# Designing a minibinder against a bacterial DUF4920 protein

The target is a bacterial DUF4920 domain-containing protein, possibly a single domain of it.

Target sequence: MKYFYGLLAAALMSICVQAKVQEFGDRVDDSNLVEISTILAQPEDYLNEPVTIGGTIIGVCEKKGCWMELASDSKFEKLRIKVRDGDMVFPVSTKGRQAIAKGQLNPIHLDLSQTKHYLAMQAERKHEDFEPNSVTEALTLYQLVPSGVKILD

Starting minibinder, 77 residues: DESIDEVVRRLYELAARNPGRSPNYYAAIVLLELMERDPEVFRRVIRAARRGDEKELAAYLSDEEIVLIMGLFKELQ

Co-folded model of the target and the binder:
Amino acid sequence: MKYFYGLLAAALMSICVQAKVQEFGDRVDDSNLVEISTILAQPEDYLNEPVTIGGTIIGVCEKKGCWMELASDSKFEKLRIKVRDGDMVFPVSTKGRQAIAKGQLNPIHLDLSQTKHYLAMQAERKHEDFEPNSVTEALTLYQLVPSGVKILD
Amino acid sequence: DESIDEVVRRLYELAARNPGRSPNYYAAIVLLELMERDPEVFRRVIRAARRGDEKELAAYLSDEEIVLIMGLFKELQ
Repeated sequence: MKYFYGLLAAALMSICVQAKVQEFGDRVDDSNLVEISTILAQPEDYLNEPVTIGGTIIGVCEKKGCWMELASDSKFEKLRIKVRDGDMVFPVSTKGRQAIAKGQLNPIHLDLSQTKHYLAMQAERKHEDFEPNSVTEALTLYQLVPSGVKILD
Repeated sequence: DESIDEVVRRLYELAARNPGRSPNYYAAIVLLELMERDPEVFRRVIRAARRGDEKELAAYLSDEEIVLIMGLFKELQ
């Protein structure tokens, strides 16, 4: 009896590697997905109503689980999904899986000084030179504030 | 040197007074959410922001959040 339980424990540990659909917040379906690249090309068109997006999870907040980033259908683009009130916690183990998220697109308007600061930080992470005086326009950054998230197998 | 309680009061005022999409509103929301989840990290973040220690901030915050929070603390000076 005791030695039989030891073998069952090993088998149960193997089962723990299977991924399952995970749902957070409100129900989300994929009937009306909008491509991330479409949103980022004309984000003003998406500010007044919730949108539903899909993509591969390429980043998750390691310490708080309070955001994830989805890869765009367009190369090198991404969109952050940021929970504001802490009602969703995304496991780091979900990186590489597909997600569908519904929520409100939220603009973050930087001033010119903040834009230069942000771009300098991005250049430093890429080990690239950055000239602040080349920046003449303020950026607007975009995040999705989710009402629901569904992480697929 | 502003007390943590005074900083918290200022953050609540910013969150209430500035309902639009201003950078200071977003910075206040990020900090208030952090305070609710982890008050000790909140205190570390406040102290690091006052010193301009972006490397320490990067342990807890995204680059976007750092920019917003540093801008807020520049105005609180």

The site on the target includes a helical face carrying Q114, H117, Y118, M121, Q122 and R125, and a strand and loop running from N106 to L110. It also takes in L141, Q143 and the basic residues K63, K64, R80, K82 and R84.

The starting binder meets this site mostly through helix 5, with further contacts from helices 2 and 4 and nearby loops. Every replacement is in the binder, and each variant is made from, and compared with, the best design so far. All structures and outcomes here are a model's predictions, plausible but not checked by experiment.

## R21→S, Y26→Q and E54→D

With R21→S, Y26→Q and E54→D, predicted binding is essentially unchanged, and the starting design stays. In helix 2, Q26 still rests against target I108 but gives up the tyrosine's hydrogen bonds to target N106 and the P107 backbone. Loop residue S21 only grazes the target, while D54 in helix 4 preserves a hydrogen bond to target H117.

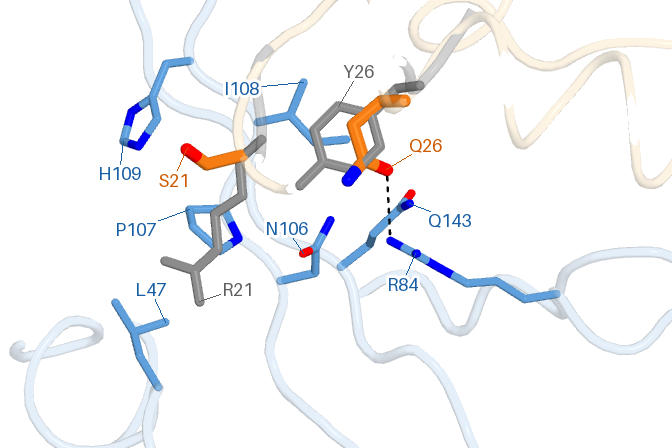
Y26→Q and R21→S near target N106, P107 and I108, with old side chains gray, new ones orange and target residues blue. Throughout, dashed lines are the polar contacts of just the one model drawn; the text counts only contacts that most of the models share.

## R21→S

R21→S alone is expected to give a weaker binder. The arginine lies against target P107, and with serine the binder cannot be placed reliably. This suggests that Y26→Q, E54→D or both offset the serine's cost in the previous variant.

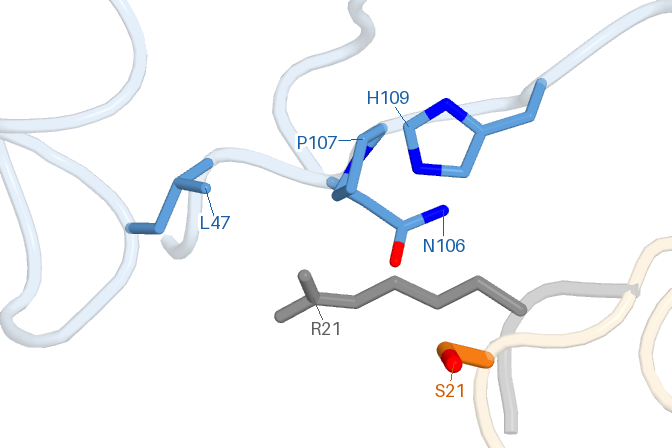
R21→S with target N106, P107 and H109.

## I29→S, D63→E and E65→Q

Together, I29→S, D63→E and E65→Q reduce predicted binding. In helix 5, D63 and E65 originally form salt bridges with target R125 and K82, respectively; I29 in helix 2 has no steady target contact. The new arrangement is uncertain, but lengthening one acid and neutralizing the other may disturb those charge pairs.

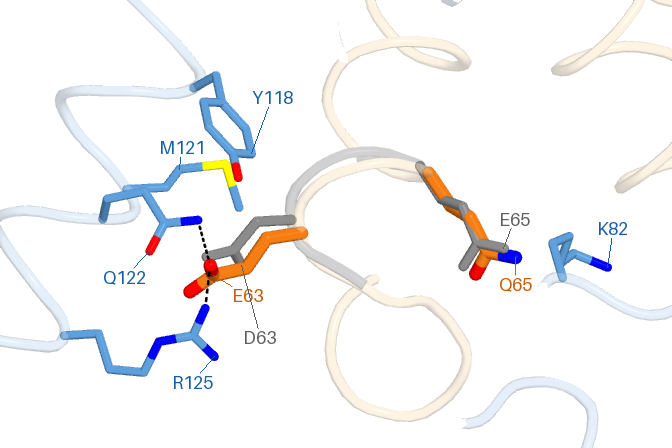
D63→E and E65→Q with target K82, Q122 and R125.

## Y26→E, D63→M and E65→H

The variant with Y26→E, D63→M and E65→H is expected to be a weaker binder. It removes the aromatic ring beside target I108 and the acids facing target R125 and K82. Lost charge pairing is a plausible cause, though there is no dependable structure to check.

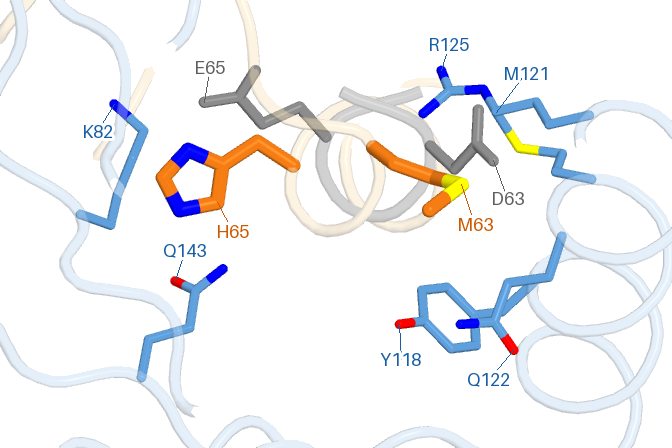
D63→M and E65→H with target K82, M121 and R125.

## Y26→H, I29→M and E65→R

Predicted binding is reduced by Y26→H, I29→M and E65→R. How this variant sits is unresolved. Arginine at binder position 65 could repel target K82, the glutamate's former partner, but the helix 2 replacements may also contribute.

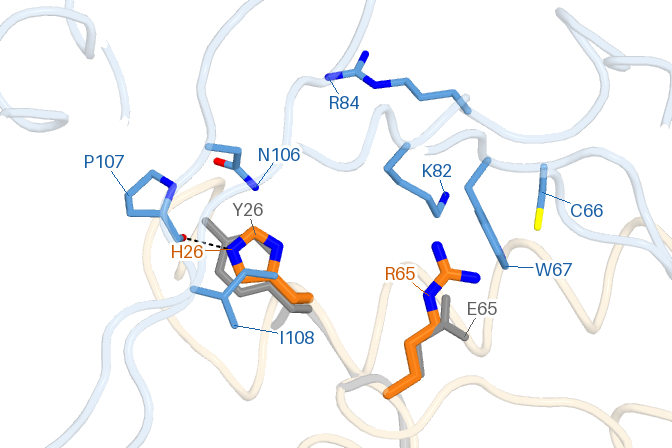
Y26→H and E65→R with target K82, N106 and I108.

## R21→E, Y26→Q and M70→L

R21→E, Y26→Q and M70→L improve predicted binding, and this variant becomes the best design so far. E21 lacks the arginine's contact with target P107, Q26 retains only the packing against target I108, and L70 in helix 5 meets target H117 more lightly than methionine does. These thinner contacts do not explain the gain.

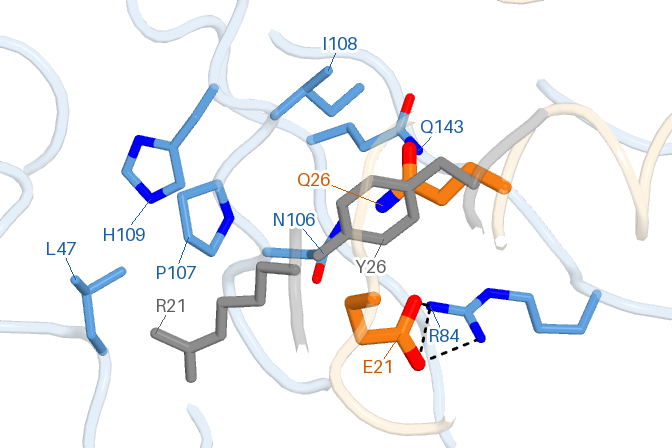
Y26→Q and R21→E with target N106, P107, I108 and H109.

## D63→S, V67→Q and L68→F

With D63→S, V67→Q and L68→F, predicted binding is greatly reduced. Beforehand, D63 bonds to target Q122 and R125, V67 nestles among target L110, Q114, H117 and Y118, and L68 touches target I108. The variant has no reliable placement. Losing a salt bridge and putting a polar amide in the valine's niche could both be costly, but the three effects cannot be separated.

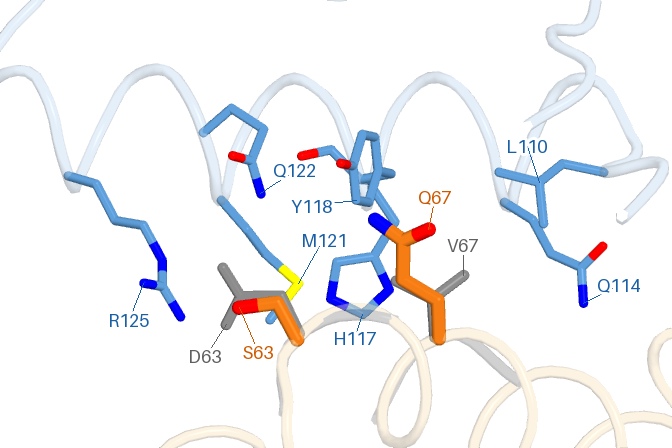
V67→Q and D63→S, overlaid on the earlier design's pose, with target H117, Y118 and R125.

## Q26→L, S62→Q and E65→W

Combining Q26→L, S62→Q and E65→W is expected to make a much weaker binder. The small loop residue S62 had been hydrogen-bonded to target R80, and E65 paired with target K82. Bulkier, uncharged side chains may suit this basic patch poorly, although the model settles on no clear arrangement.

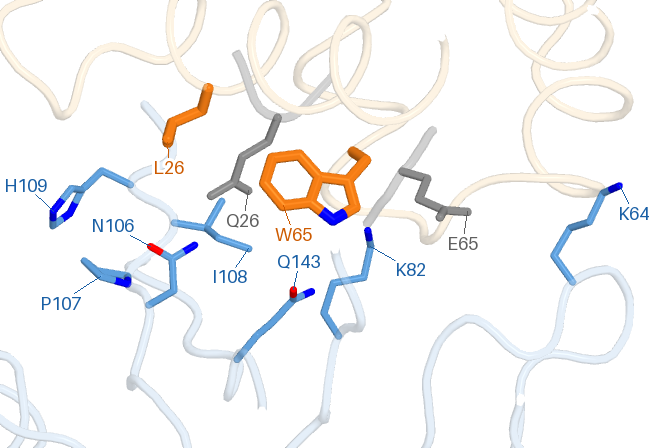
Q26→L and E65→W with target K82 and I108.

## E21→N, R37→Y and E54→T

E21→N, R37→Y and E54→T reduce predicted binding. In helix 2, R37 hydrogen-bonds to the backbone of target K64, a residue that tyrosine merely brushes. T54 trades the hydrogen bond to target H117 for packing against target M121, and binder V67 also loses touch with that histidine. N21 adds little, so the lost polar contacts may account for the decline.

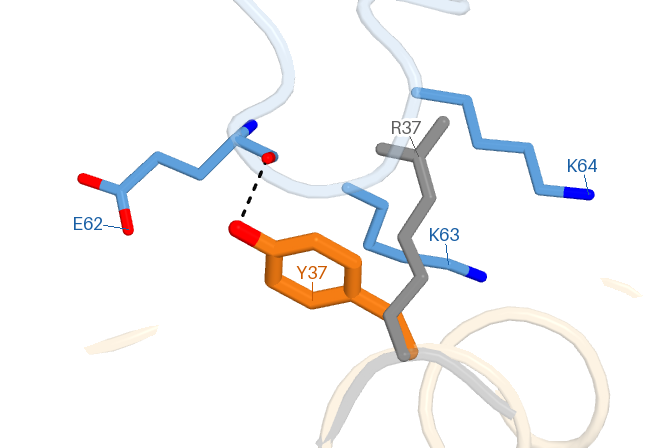
R37→Y with target E62, K63 and K64, the old binder overlaid on the new pose.

## R37→H

The single replacement R37→H is expected to give a stronger binder, and it is carried forward. Position 37 leaves target K64 to hydrogen-bond with the backbone of target R84 and rest against target D85. The binder shifts: its E21 and Q26 engage target H109 and its P23 meets target Q114, while its E54 loses packing against target H117. The gain belongs to this replacement, though it may act through the overall repositioning.

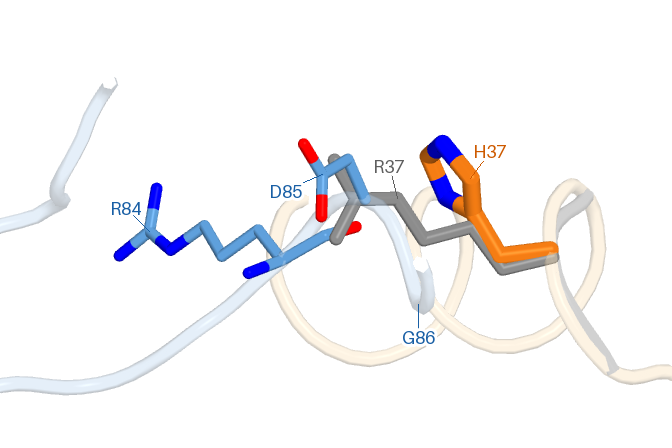
R37→H with target R84, D85 and G86, the old binder overlaid on the new pose.

## E21→R, P23→R and R50→L

Predicted binding is reduced with E21→R, P23→R and R50→L. R23 in helix 2 gains a salt bridge to target D111 in place of the proline's contact with target Q114, but R21 drops the hydrogen bond to target H109. Binder Y60 and S62 also lose contacts with target K64 and Q143, and position 50 has no steady target contact either way. The new charge pair apparently cannot cover these losses.

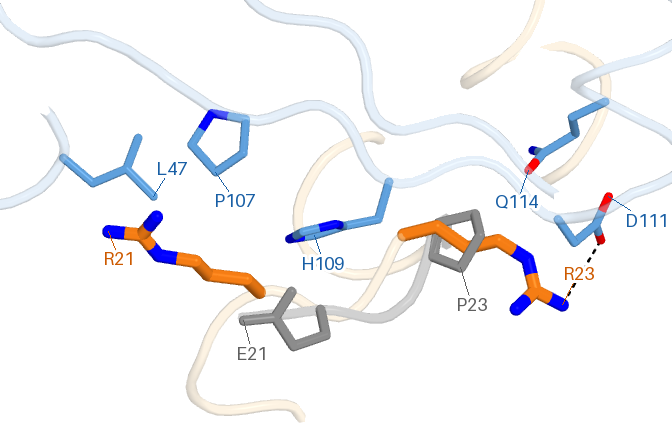
P23→R and E21→R with target H109, D111 and Q114.

## P23→S, E54→K and L70→R

The variant carrying P23→S, E54→K and L70→R is expected to be a far weaker binder. Its position on the target is uncertain. Binder positions 54 and 70 both adjoin target H117, where long, positive side chains may fit badly, and serine gives up the rigid proline ring next to target Q114.

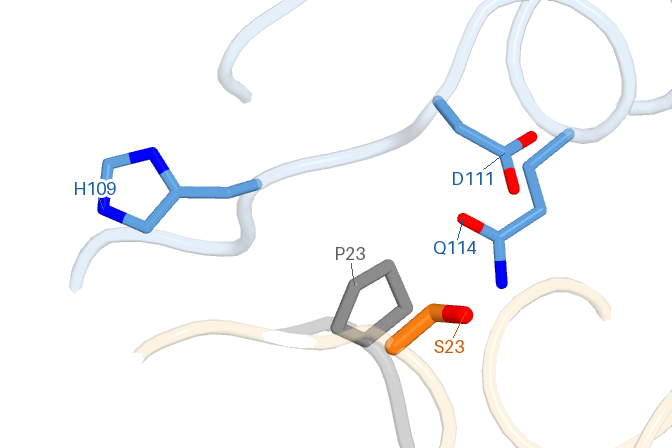
P23→S with target H109, D111 and Q114.

## G20→R, L68→F and I69→V

With G20→R, L68→F and I69→V, predicted binding is greatly improved, and all three are kept. F68 holds the leucine's contacts with target I108 and L110 and also reaches target L141, suggesting that the larger ring covers this hydrophobic patch better. Loop residue R20 makes a backbone hydrogen bond to target N106, despite lying near the like-charged target R84. V69 has no steady target contact.

The binder shifts again. Its E21 pairs backbone to backbone with target H109 and its P23 reaches target I108, while some contacts disappear, including the salt bridge from binder E33 to target R84. No replacement earns sole credit, and L68→F also appears in an earlier variant with greatly reduced predicted binding.

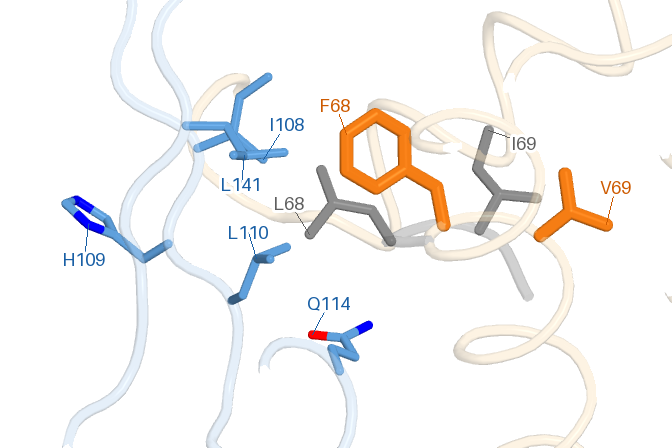
L68→F and I69→V with target I108, L110 and L141.

## I4→D, L14→A and E21→S

I4→D, L14→A and E21→S are expected to weaken the binder. S21 keeps the glutamate's contacts with target P107 and H109, and neither helix 1 position steadily touches the target. Binder L34 loses target K63, while binder E33 gains a hydrogen bond to the target D85 backbone. Removing large hydrophobic side chains from helix 1 may loosen the binder's own fold.

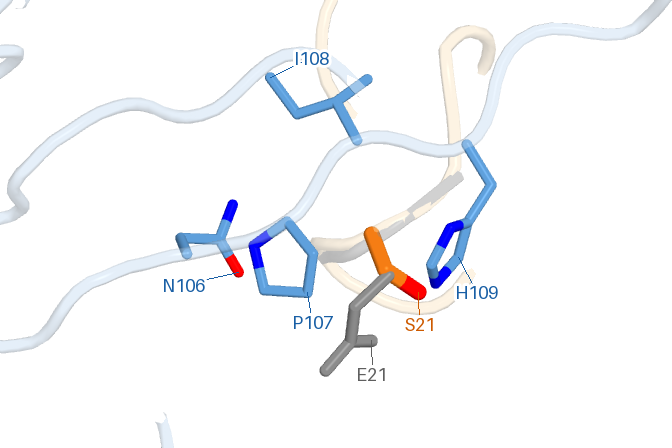
E21→S with target P107, I108 and H109.

## P23→V, E33→Q and I66→F

Predicted binding is sharply reduced by P23→V, E33→Q and I66→F. P23 fits against target I108, H109, L110 and Q114, whereas valine retains only the last. In helix 2, Q33 exchanges a salt bridge with target K82 for hydrogen bonds to that lysine and the target V83 backbone. F66 still meets target M121, but binder E54 and D63 lose hydrogen bonds to target H117 and Q122. Poorer packing and lost polar contacts probably both matter.

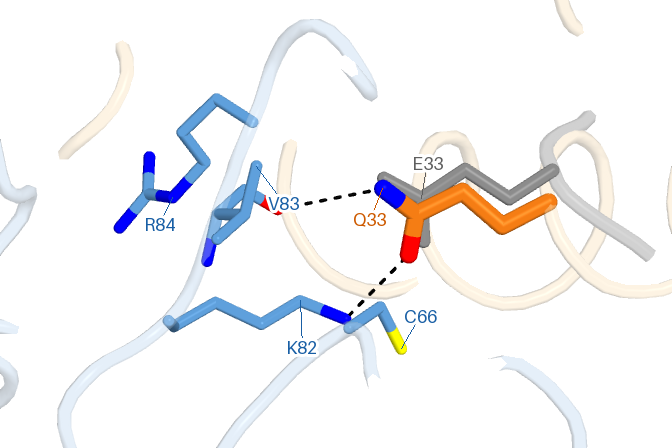
E33→Q with target K82, V83 and R84.

## R20→K, H37→R and F73→I

With R20→K, H37→R and F73→I, the design is expected to be a much weaker binder. K20 preserves the backbone bond to target N106, and position 73 has no steady target contact. H37 by now lies against target K63 and K64, hydrogen-bonding to the former's backbone. Arginine loses these contacts and puts a positive charge near target K64, where repulsion is plausible. Binder E33 also loses its salt bridge to target K82.

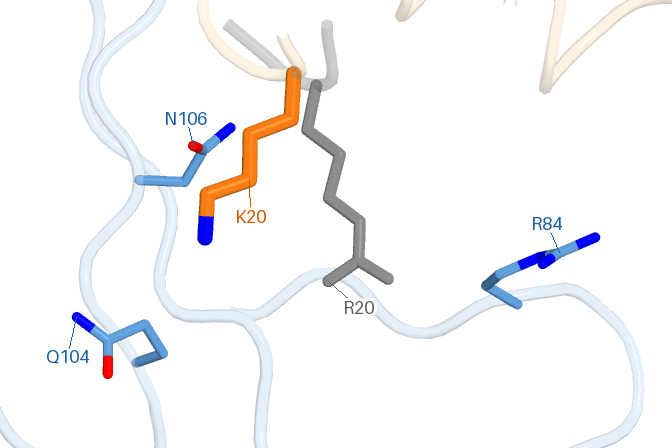
R20→K with target R84, Q104 and N106.

## The resulting design

The best design overall carries G20→R, R21→E, Y26→Q, R37→H, L68→F, I69→V and M70→L. It is expected to be a far stronger binder than the starting design, and its interface is modelled with confidence.

Final sequence: DESIDEVVRRLYELAARNPRESPNYQAAIVLLELMEHDPEVFRRVIRAARRGDEKELAAYLSDEEIVFVLGLFKELQ

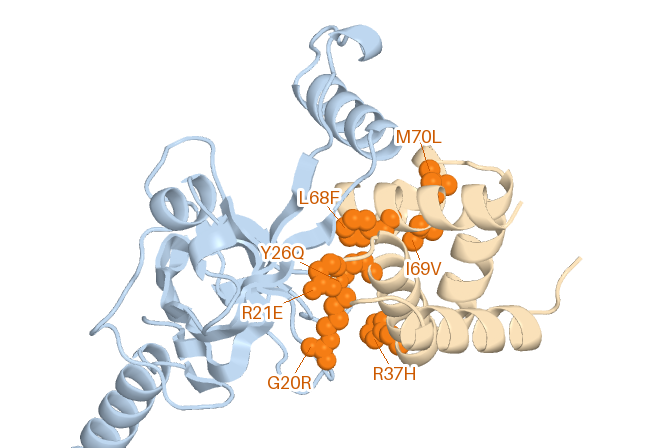
The whole final complex, with the target pale blue, the binder pale orange and side chains that differ from the start as orange spheres.

## What this target wants from a binder

The predictions favor a nonpolar center: an aromatic F68 against target I108, L110 and L141, a compact V67 against target Q114, H117 and Y118, and I66 against target M121. Binder P23 spans the target's strand and helix. Positions 20 and 21 hydrogen-bond to target N106 and H109 through their backbones, so loop placement may matter more there than side-chain identity.

Around this center, the predictions favor acids facing the target's bases: binder E33, E36, D63 and E64 pair with target K82, K64, R125 and R80, respectively. They also favor hydrogen-bonding side chains at binder positions 54 and 62, facing target H117 and R80, and histidine over arginine at 37, the only gain traced to a single replacement.

The predictions disfavor neutralizing or reversing the interface acids, including binder E65, replacing binder P23, making position 67 polar, and stripping hydrophobic residues from helix 1. These cautions come from grouped replacements, so each is an inference about its position.